Client: My target is a carboxypeptidase from Actinomycetes: MATQTYTVNAWTPKGFYQPIDMGGVLNTVKAGSTVPAKFELFAGATELTDTSVVSMGVRPIQCSLLAVQDSIDITATGNTSLRYDSTGGQYIYNWKTPNMPGSCFQLTMTAADGSHIDANFKLK

My starting nanobody, numbered sequentially along the chain: QVQLQESGGGLVQAGGSLRLSCAASGSISSDSVLTWYRQAPGKQREWVATMFGPGYEAYASSVEGRFTLSRDNAKNTVYLQMNSLKPEDTAVYYCNLDTEEGSYWGQGTQVTVSS

Co-folded model of the target and the binder:
Amino acid sequence: MATQTYTVNAWTPKGFYQPIDMGGVLNTVKAGSTVPAKFELFAGATELTDTSVVSMGVRPIQCSLLAVQDSIDITATGNTSLRYDSTGGQYIYNWKTPNMPGSCFQLTMTAADGSHIDANFKLK
Amino acid sequence: QVQLQESGGGLVQAGGSLRLSCAASGSISSDSVLTWYRQAPGKQREWVATMFGPGYEAYASSVEGRFTLSRDNAKNTVYLQMNSLKPEDTAVYYCNLDTEEGSYWGQGTQVTVSS
Repeated sequence: MATQTYTVNAWTPKGFYQPIDMGGVLNTVKAGSTVPAKFELFAGATELTDTSVVSMGVRPIQCSLLAVQDSIDITATGNTSLRYDSTGGQYIYNWKTPNMPGSCFQLTMTAADGSHIDANFKLK
Repeated sequence: QVQLQESGGGLVQAGGSLRLSCAASGSISSDSVLTWYRQAPGKQREWVATMFGPGYEAYASSVEGRFTLSRDNAKNTVYLQMNSLKPEDTAVYYCNLDTEEGSYWGQGTQVTVSS
């Protein structure tokens, strides 16, 4: 055998959905506004709906993300605003942004299998 | 416990205008997020526009410059003014309200744009 160890099947996150732009772009939003981060999570063909397998985190970042990513601790906000919306068929994290115009943040969803998705924001 | 009702859909000629309404059964707090989606038959639901609060909105590139969100807090209603309508705007339009208590959906209003 070429390998004695197999990778456990990873879950597949989908999102964050619009109006959030993914792919490293910096989403400009009004400071203090609520951002509805919507996503789905699949274990193979099975959609997961349990909020206990998802962790949401928000951390400060430098606004010039392309140049430098600071090594800073994630300030996790917990799951207090995280729900599964059965009508819309997706998880929703309603992130109330701080009233800190000019500051930049990264929102991260981390699934229990270690997979994650990130989006970057600048508050104005 | 919030109920949403869309109205204002109908049949309109290309180049025409419609104003959709999304009326909520209770007050819409400034922290709530209202989103318009649309869905044509056989297609996936498509994001159209999101209102975060007075003076801050985001629009899909396909509708930017033609569609405008506005809000009447006294009536607990958000409007979508749709100008310069095209046949590809034909769809059922849904409003979605995301609050601290939950996410709520209307039943949809049909918009049909004829050439």

Consultant: Every structure and effect I describe is a computed prediction, not a measurement.

Client: The first round is Gly53Asp/Glu100Pro. Gly53 in CDR2 has no steady contact, while Glu100 in CDR3 makes a backbone hydrogen bond with target Arg83. My colleague expects poorer binding. Do you?

Consultant: No, predicted binding is stronger, so this becomes the parent sequence. Asp53 forms a salt bridge with target Lys30, Pro100 only grazes target Arg83 and Asn94, and the binder's Phe52 gains contact with target Pro36. Charge pairing or a stiffer loop could help, but neither edit can be credited alone.

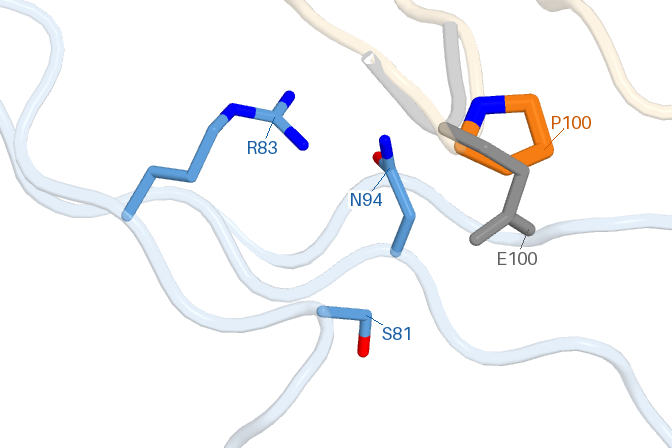
Glu100Pro near target Ser81, Arg83 and Asn94, with the old side chain gray, the new one orange and target residues blue. Each close-up shows one of several predicted models, with close polar atoms joined by dashes; the discussion ignores those that don't recur across predictions.

Client: Would Pro100Arg, replacing that lightly touching proline, bind better or worse than the parent sequence?

Consultant: Worse, by prediction. Arg100 makes a backbone hydrogen bond with target Arg83 but brings positive charge close to target Lys96. Repulsion probably outweighs the bond.

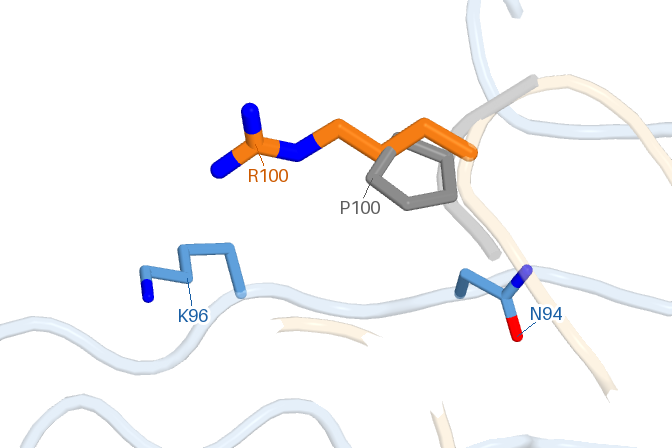
Pro100Arg with target Asn94 and Lys96.

Client: Describe how Asp53Ser binds. The aspartate packs and pairs with target Lys30.

Consultant: About as the parent sequence does, in the prediction, so Asp53 stays. Serine barely reaches Lys30, while the binder's Arg45 gains contact with target Gly88. The salt bridge seems dispensable.

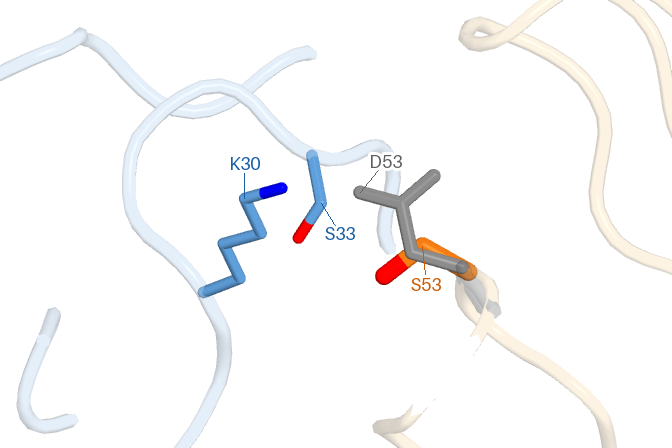
Asp53Ser with target Lys30 and Ser33.

Client: Asn96 in CDR3 hydrogen-bonds to target Lys38. Is my colleague right that Asn96Tyr binds more poorly?

Consultant: Yes, the prediction agrees. Tyrosine keeps that bond and packs on Lys38, but the binder's Ser103 and Trp105 lose their hydrogen bonds to target Asp85, and its Arg45 loses one to target Gly88. Although Ser103 bonds to target Arg83 instead, the bulky ring seems to unsettle its neighbors.

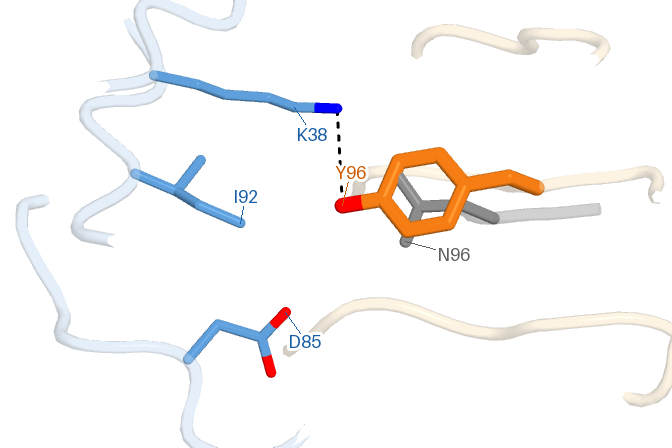
Asn96Tyr with target Lys38, Asp85 and Ile92.

Client: Asp31 in CDR1 forms a salt bridge with target Lys96, and Tyr56 in CDR2 rests against target Lys124. Would Asp31Glu/Tyr56Arg bind better or worse?

Consultant: Far worse, by prediction, with no reliable placement on the target. Glutamate may be too long, or arginine may be repelled by the lysine, but the effects cannot be separated.

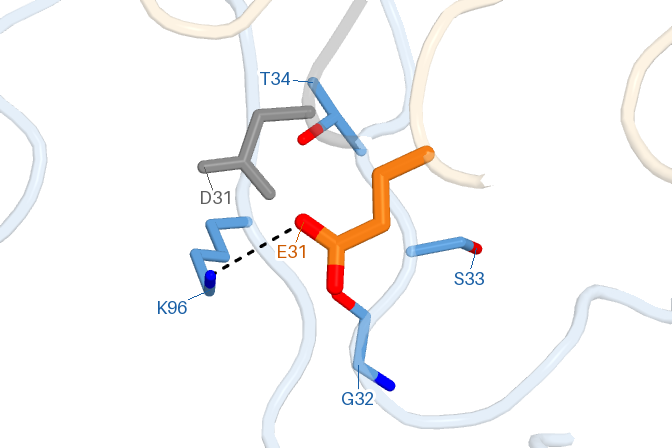
Asp31Glu with target Gly32, Ser33, Thr34 and Lys96.

Client: Describe Tyr56Val on its own, replacing that ring against target Lys124.

Consultant: Predicted binding is much weaker. Valine finds no lasting contact, and the binder's Asp53 loses its salt bridge to target Lys30. The missing ring could matter, or the branched valine could shift the loop.

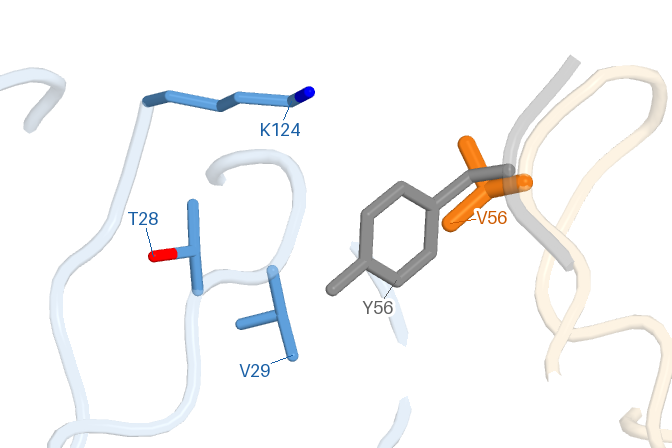
Tyr56Val with target Thr28, Val29 and Lys124.

Client: Asp31Lys replaces the partner of target Lys96. Does it bind more poorly, as my colleague thinks?

Consultant: Yes, far more poorly in the prediction, and no trustworthy pose emerges. The likely cause is that an attractive pair becomes two positive charges.

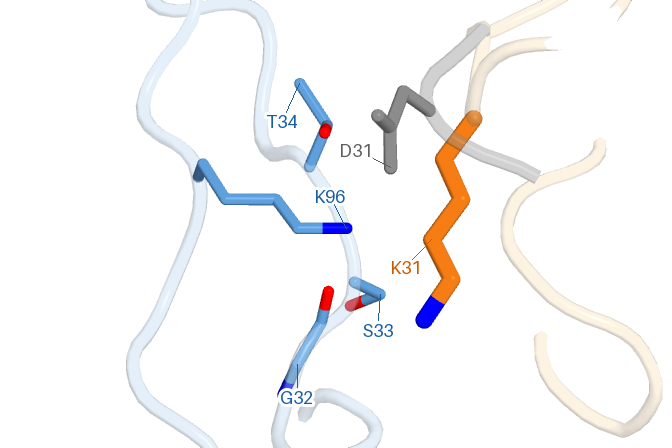
Asp31Lys laid onto the earlier design's pose, with target Gly32, Ser33, Thr34 and Lys96.

Client: Glu101 in CDR3 only brushes target Arg83. Would Glu101Ser bind better or worse?

Consultant: Better, by prediction, making it the new parent sequence. Serine also just brushes Arg83, but the binder's Thr99 gains a backbone hydrogen bond with that arginine. Perhaps the smaller residue lets the loop settle.

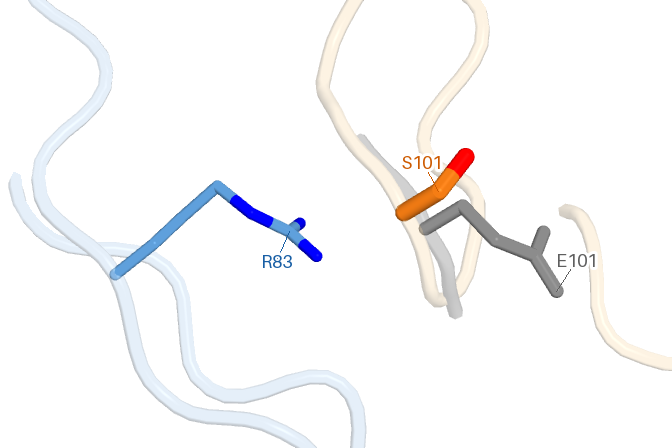
Glu101Ser with target Arg83.

Client: Describe Phe52Leu. This CDR2 phenylalanine lies against target Pro19 and Pro36.

Consultant: It is predicted to bind more weakly than the parent sequence. Leucine keeps Pro36 but loses Pro19. Aromatic rings stack well on prolines, and leucine is apparently too small to span both.

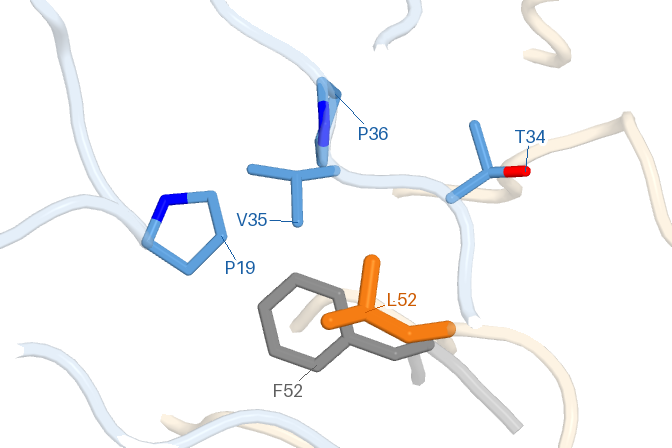
Phe52Leu with target Pro19, Thr34, Val35 and Pro36.

Client: Thr50 in CDR2 also packs on target Pro19. My colleague expects Thr50Ser to bind more poorly. Is that so?

Consultant: Yes, predicted binding falls sharply. Serine hardly touches Pro19. The binder's Asp53 and Tyr56 also lose interactions with target Lys30, and its Pro100 loses a backbone bond with target Arg83. Threonine's methyl group may help seat the whole interface.

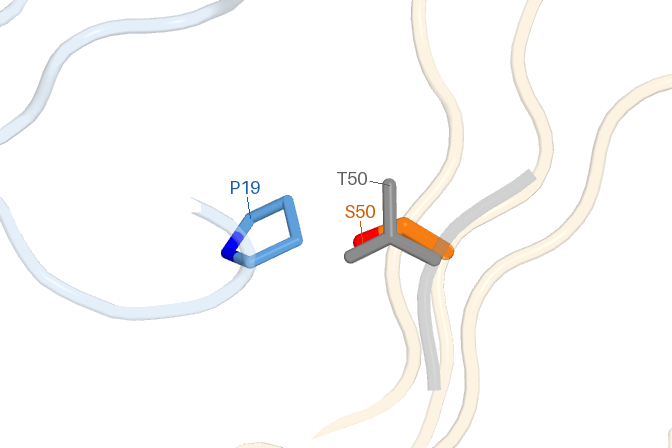
Thr50Ser with target Pro19.

Client: Would Phe52Val, at the position spanning the two target prolines, bind better or worse?

Consultant: Far worse, by prediction. Valine loses both prolines and merely skims target Thr34, while the binder's Tyr56 comes off target Lys30. Together with leucine, this suggests that the shorter the reach, the greater the cost.

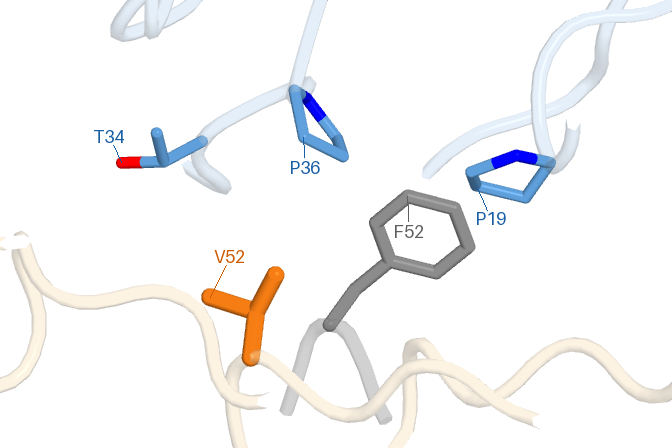
Phe52Val with target Pro19, Thr34 and Pro36.

Client: Describe Thr50Trp, again replacing the threonine against target Pro19.

Consultant: Predicted binding is much weaker, with no dependable pose. Tryptophan probably cannot fit. Since serine also fares badly, the space seems sized for threonine.

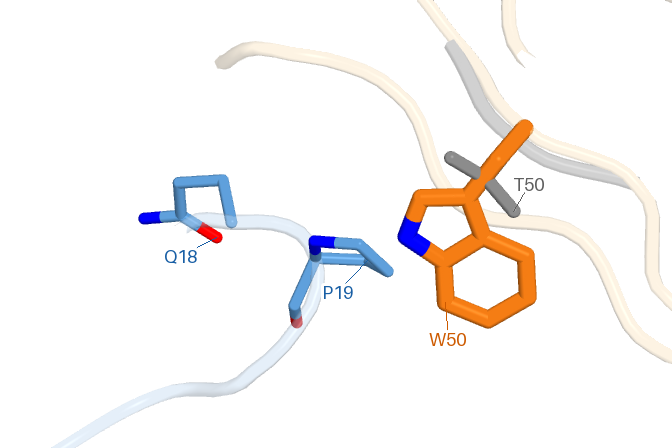
Thr50Trp laid onto the earlier design's pose, with target Gln18 and Pro19.

Client: In the current parent sequence, Asp31 hydrogen-bonds to target Asn79 besides pairing with target Lys96. Is my colleague right that Asp31Val binds more poorly?

Consultant: Yes, by a large predicted margin. Valine still packs on Lys96 but makes neither polar interaction, and the binder's Pro100 loses its bond with target Arg83. Packing alone seems unable to replace the acid.

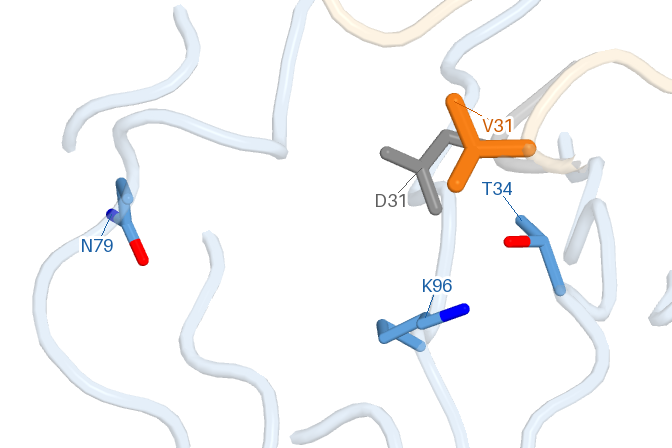
Asp31Val with target Thr34, Asn79 and Lys96.

Client: Gly102 in CDR3 scarcely meets target Arg83. Would Gly102Asp bind better or worse?

Consultant: Better, by prediction, so it becomes the parent sequence. Asp102 makes a backbone hydrogen bond with Arg83, and its negative charge may suit that neighbor. CDR2 contacts change too: Asp53 trades its salt bridge for a backbone-to-backbone bond with target Thr34, Phe52 reaches target Val35, and Pro54 meets target Lys30.

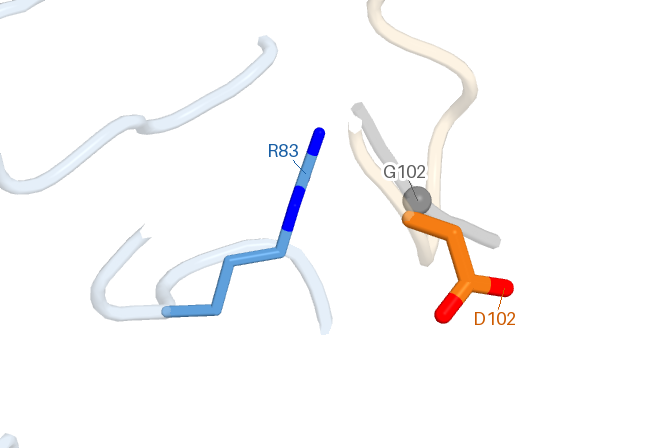
Gly102Asp with target Arg83.

Client: Describe Thr99Ala/Ser103Leu, both in CDR3. Thr99 makes backbone hydrogen bonds with target Arg83 and Asn94, while Ser103 bonds to Arg83 and touches target Asp85.

Consultant: Predicted binding is much weaker. Ala99 keeps only the Asn94 bond, and Leu103 packs on Arg83 and Asp85 without hydrogen bonding. CDR2 loses the contacts it just gained, though the Asp53 salt bridge returns. This charged patch probably prefers polar partners, but either edit could be responsible.

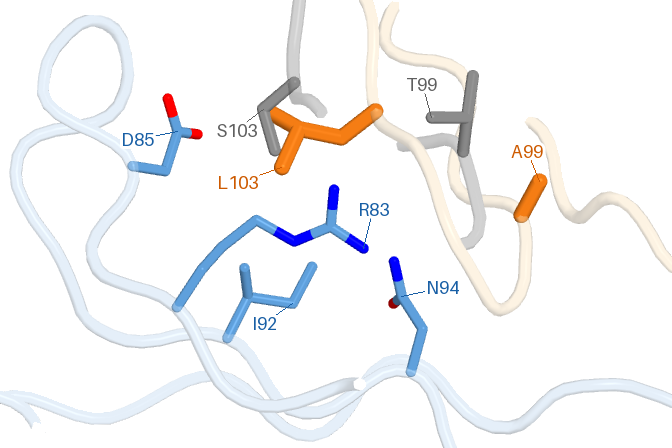
Thr99Ala/Ser103Leu with target Arg83, Asp85, Ile92 and Asn94.

Client: Tyr56 now hydrogen-bonds to the backbone of target Thr28 and packs on target Val29, Lys30 and Lys124. Does Tyr56Ala bind more poorly, as my colleague thinks?

Consultant: No, predicted binding is comparable, and Tyr56 stays. Alanine only grazes Lys30, and the binder's Asp53 and Pro54 lose contacts too, so the contacts do not explain this tolerance. Valine's earlier cost may reflect its branching or the different parent sequence.

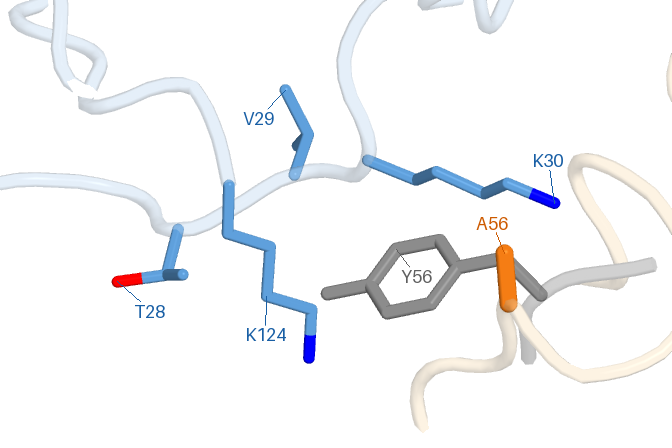
Tyr56Ala with target Thr28, Val29, Lys30 and Lys124.

Client: Which design is best overall?

Consultant: The one carrying Gly53Asp/Glu100Pro/Glu101Ser/Gly102Asp, which has a confidently modelled interface and is predicted to bind far better than the start.

Its sequence is: QVQLQESGGGLVQAGGSLRLSCAASGSISSDSVLTWYRQAPGKQREWVATMFDPGYEAYASSVEGRFTLSRDNAKNTVYLQMNSLKPEDTAVYYCNLDTPSDSYWGQGTQVTVSS

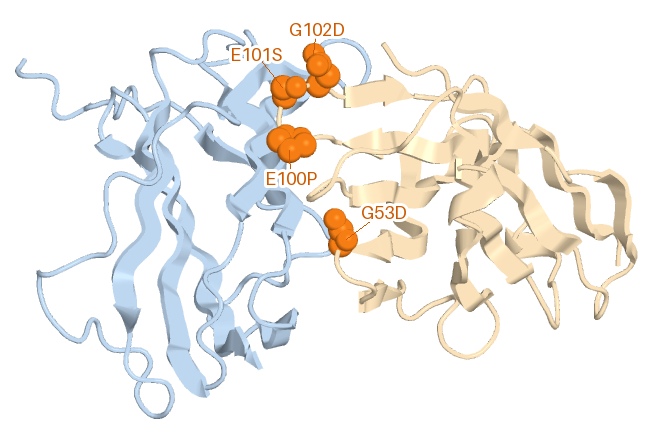
The whole final complex, with the target pale blue, the binder pale orange and side chains that differ from the start as orange spheres.

Client: What does this target want from a binder?

Consultant: The predictions favor close packing on its prolines and polar partners for its charges. On the binder, that means Thr50 against target Pro19, an aromatic ring at 52 spanning target Pro19 and Pro36, and Asp31 facing target Lys96. Compact Asn96 suits target Lys38, which also meets the binder's Tyr37 and Asp98, though those two are untested.

In CDR3, the predictions favor Thr99, Pro100, Ser101, Asp102 and Ser103, a run of small, mostly polar residues that hydrogen-bonds with target Arg83 and Asn94, largely through backbone. Binder position 53 tolerates serine and 56 tolerates alanine, so a visible contact is not always a necessary one.

Avoid positive charge at binder positions 31 and 100, valine at 31 or 56, a bulky ring at 96, shrinking 52, resizing 50, and making 99 and 103 nonpolar together.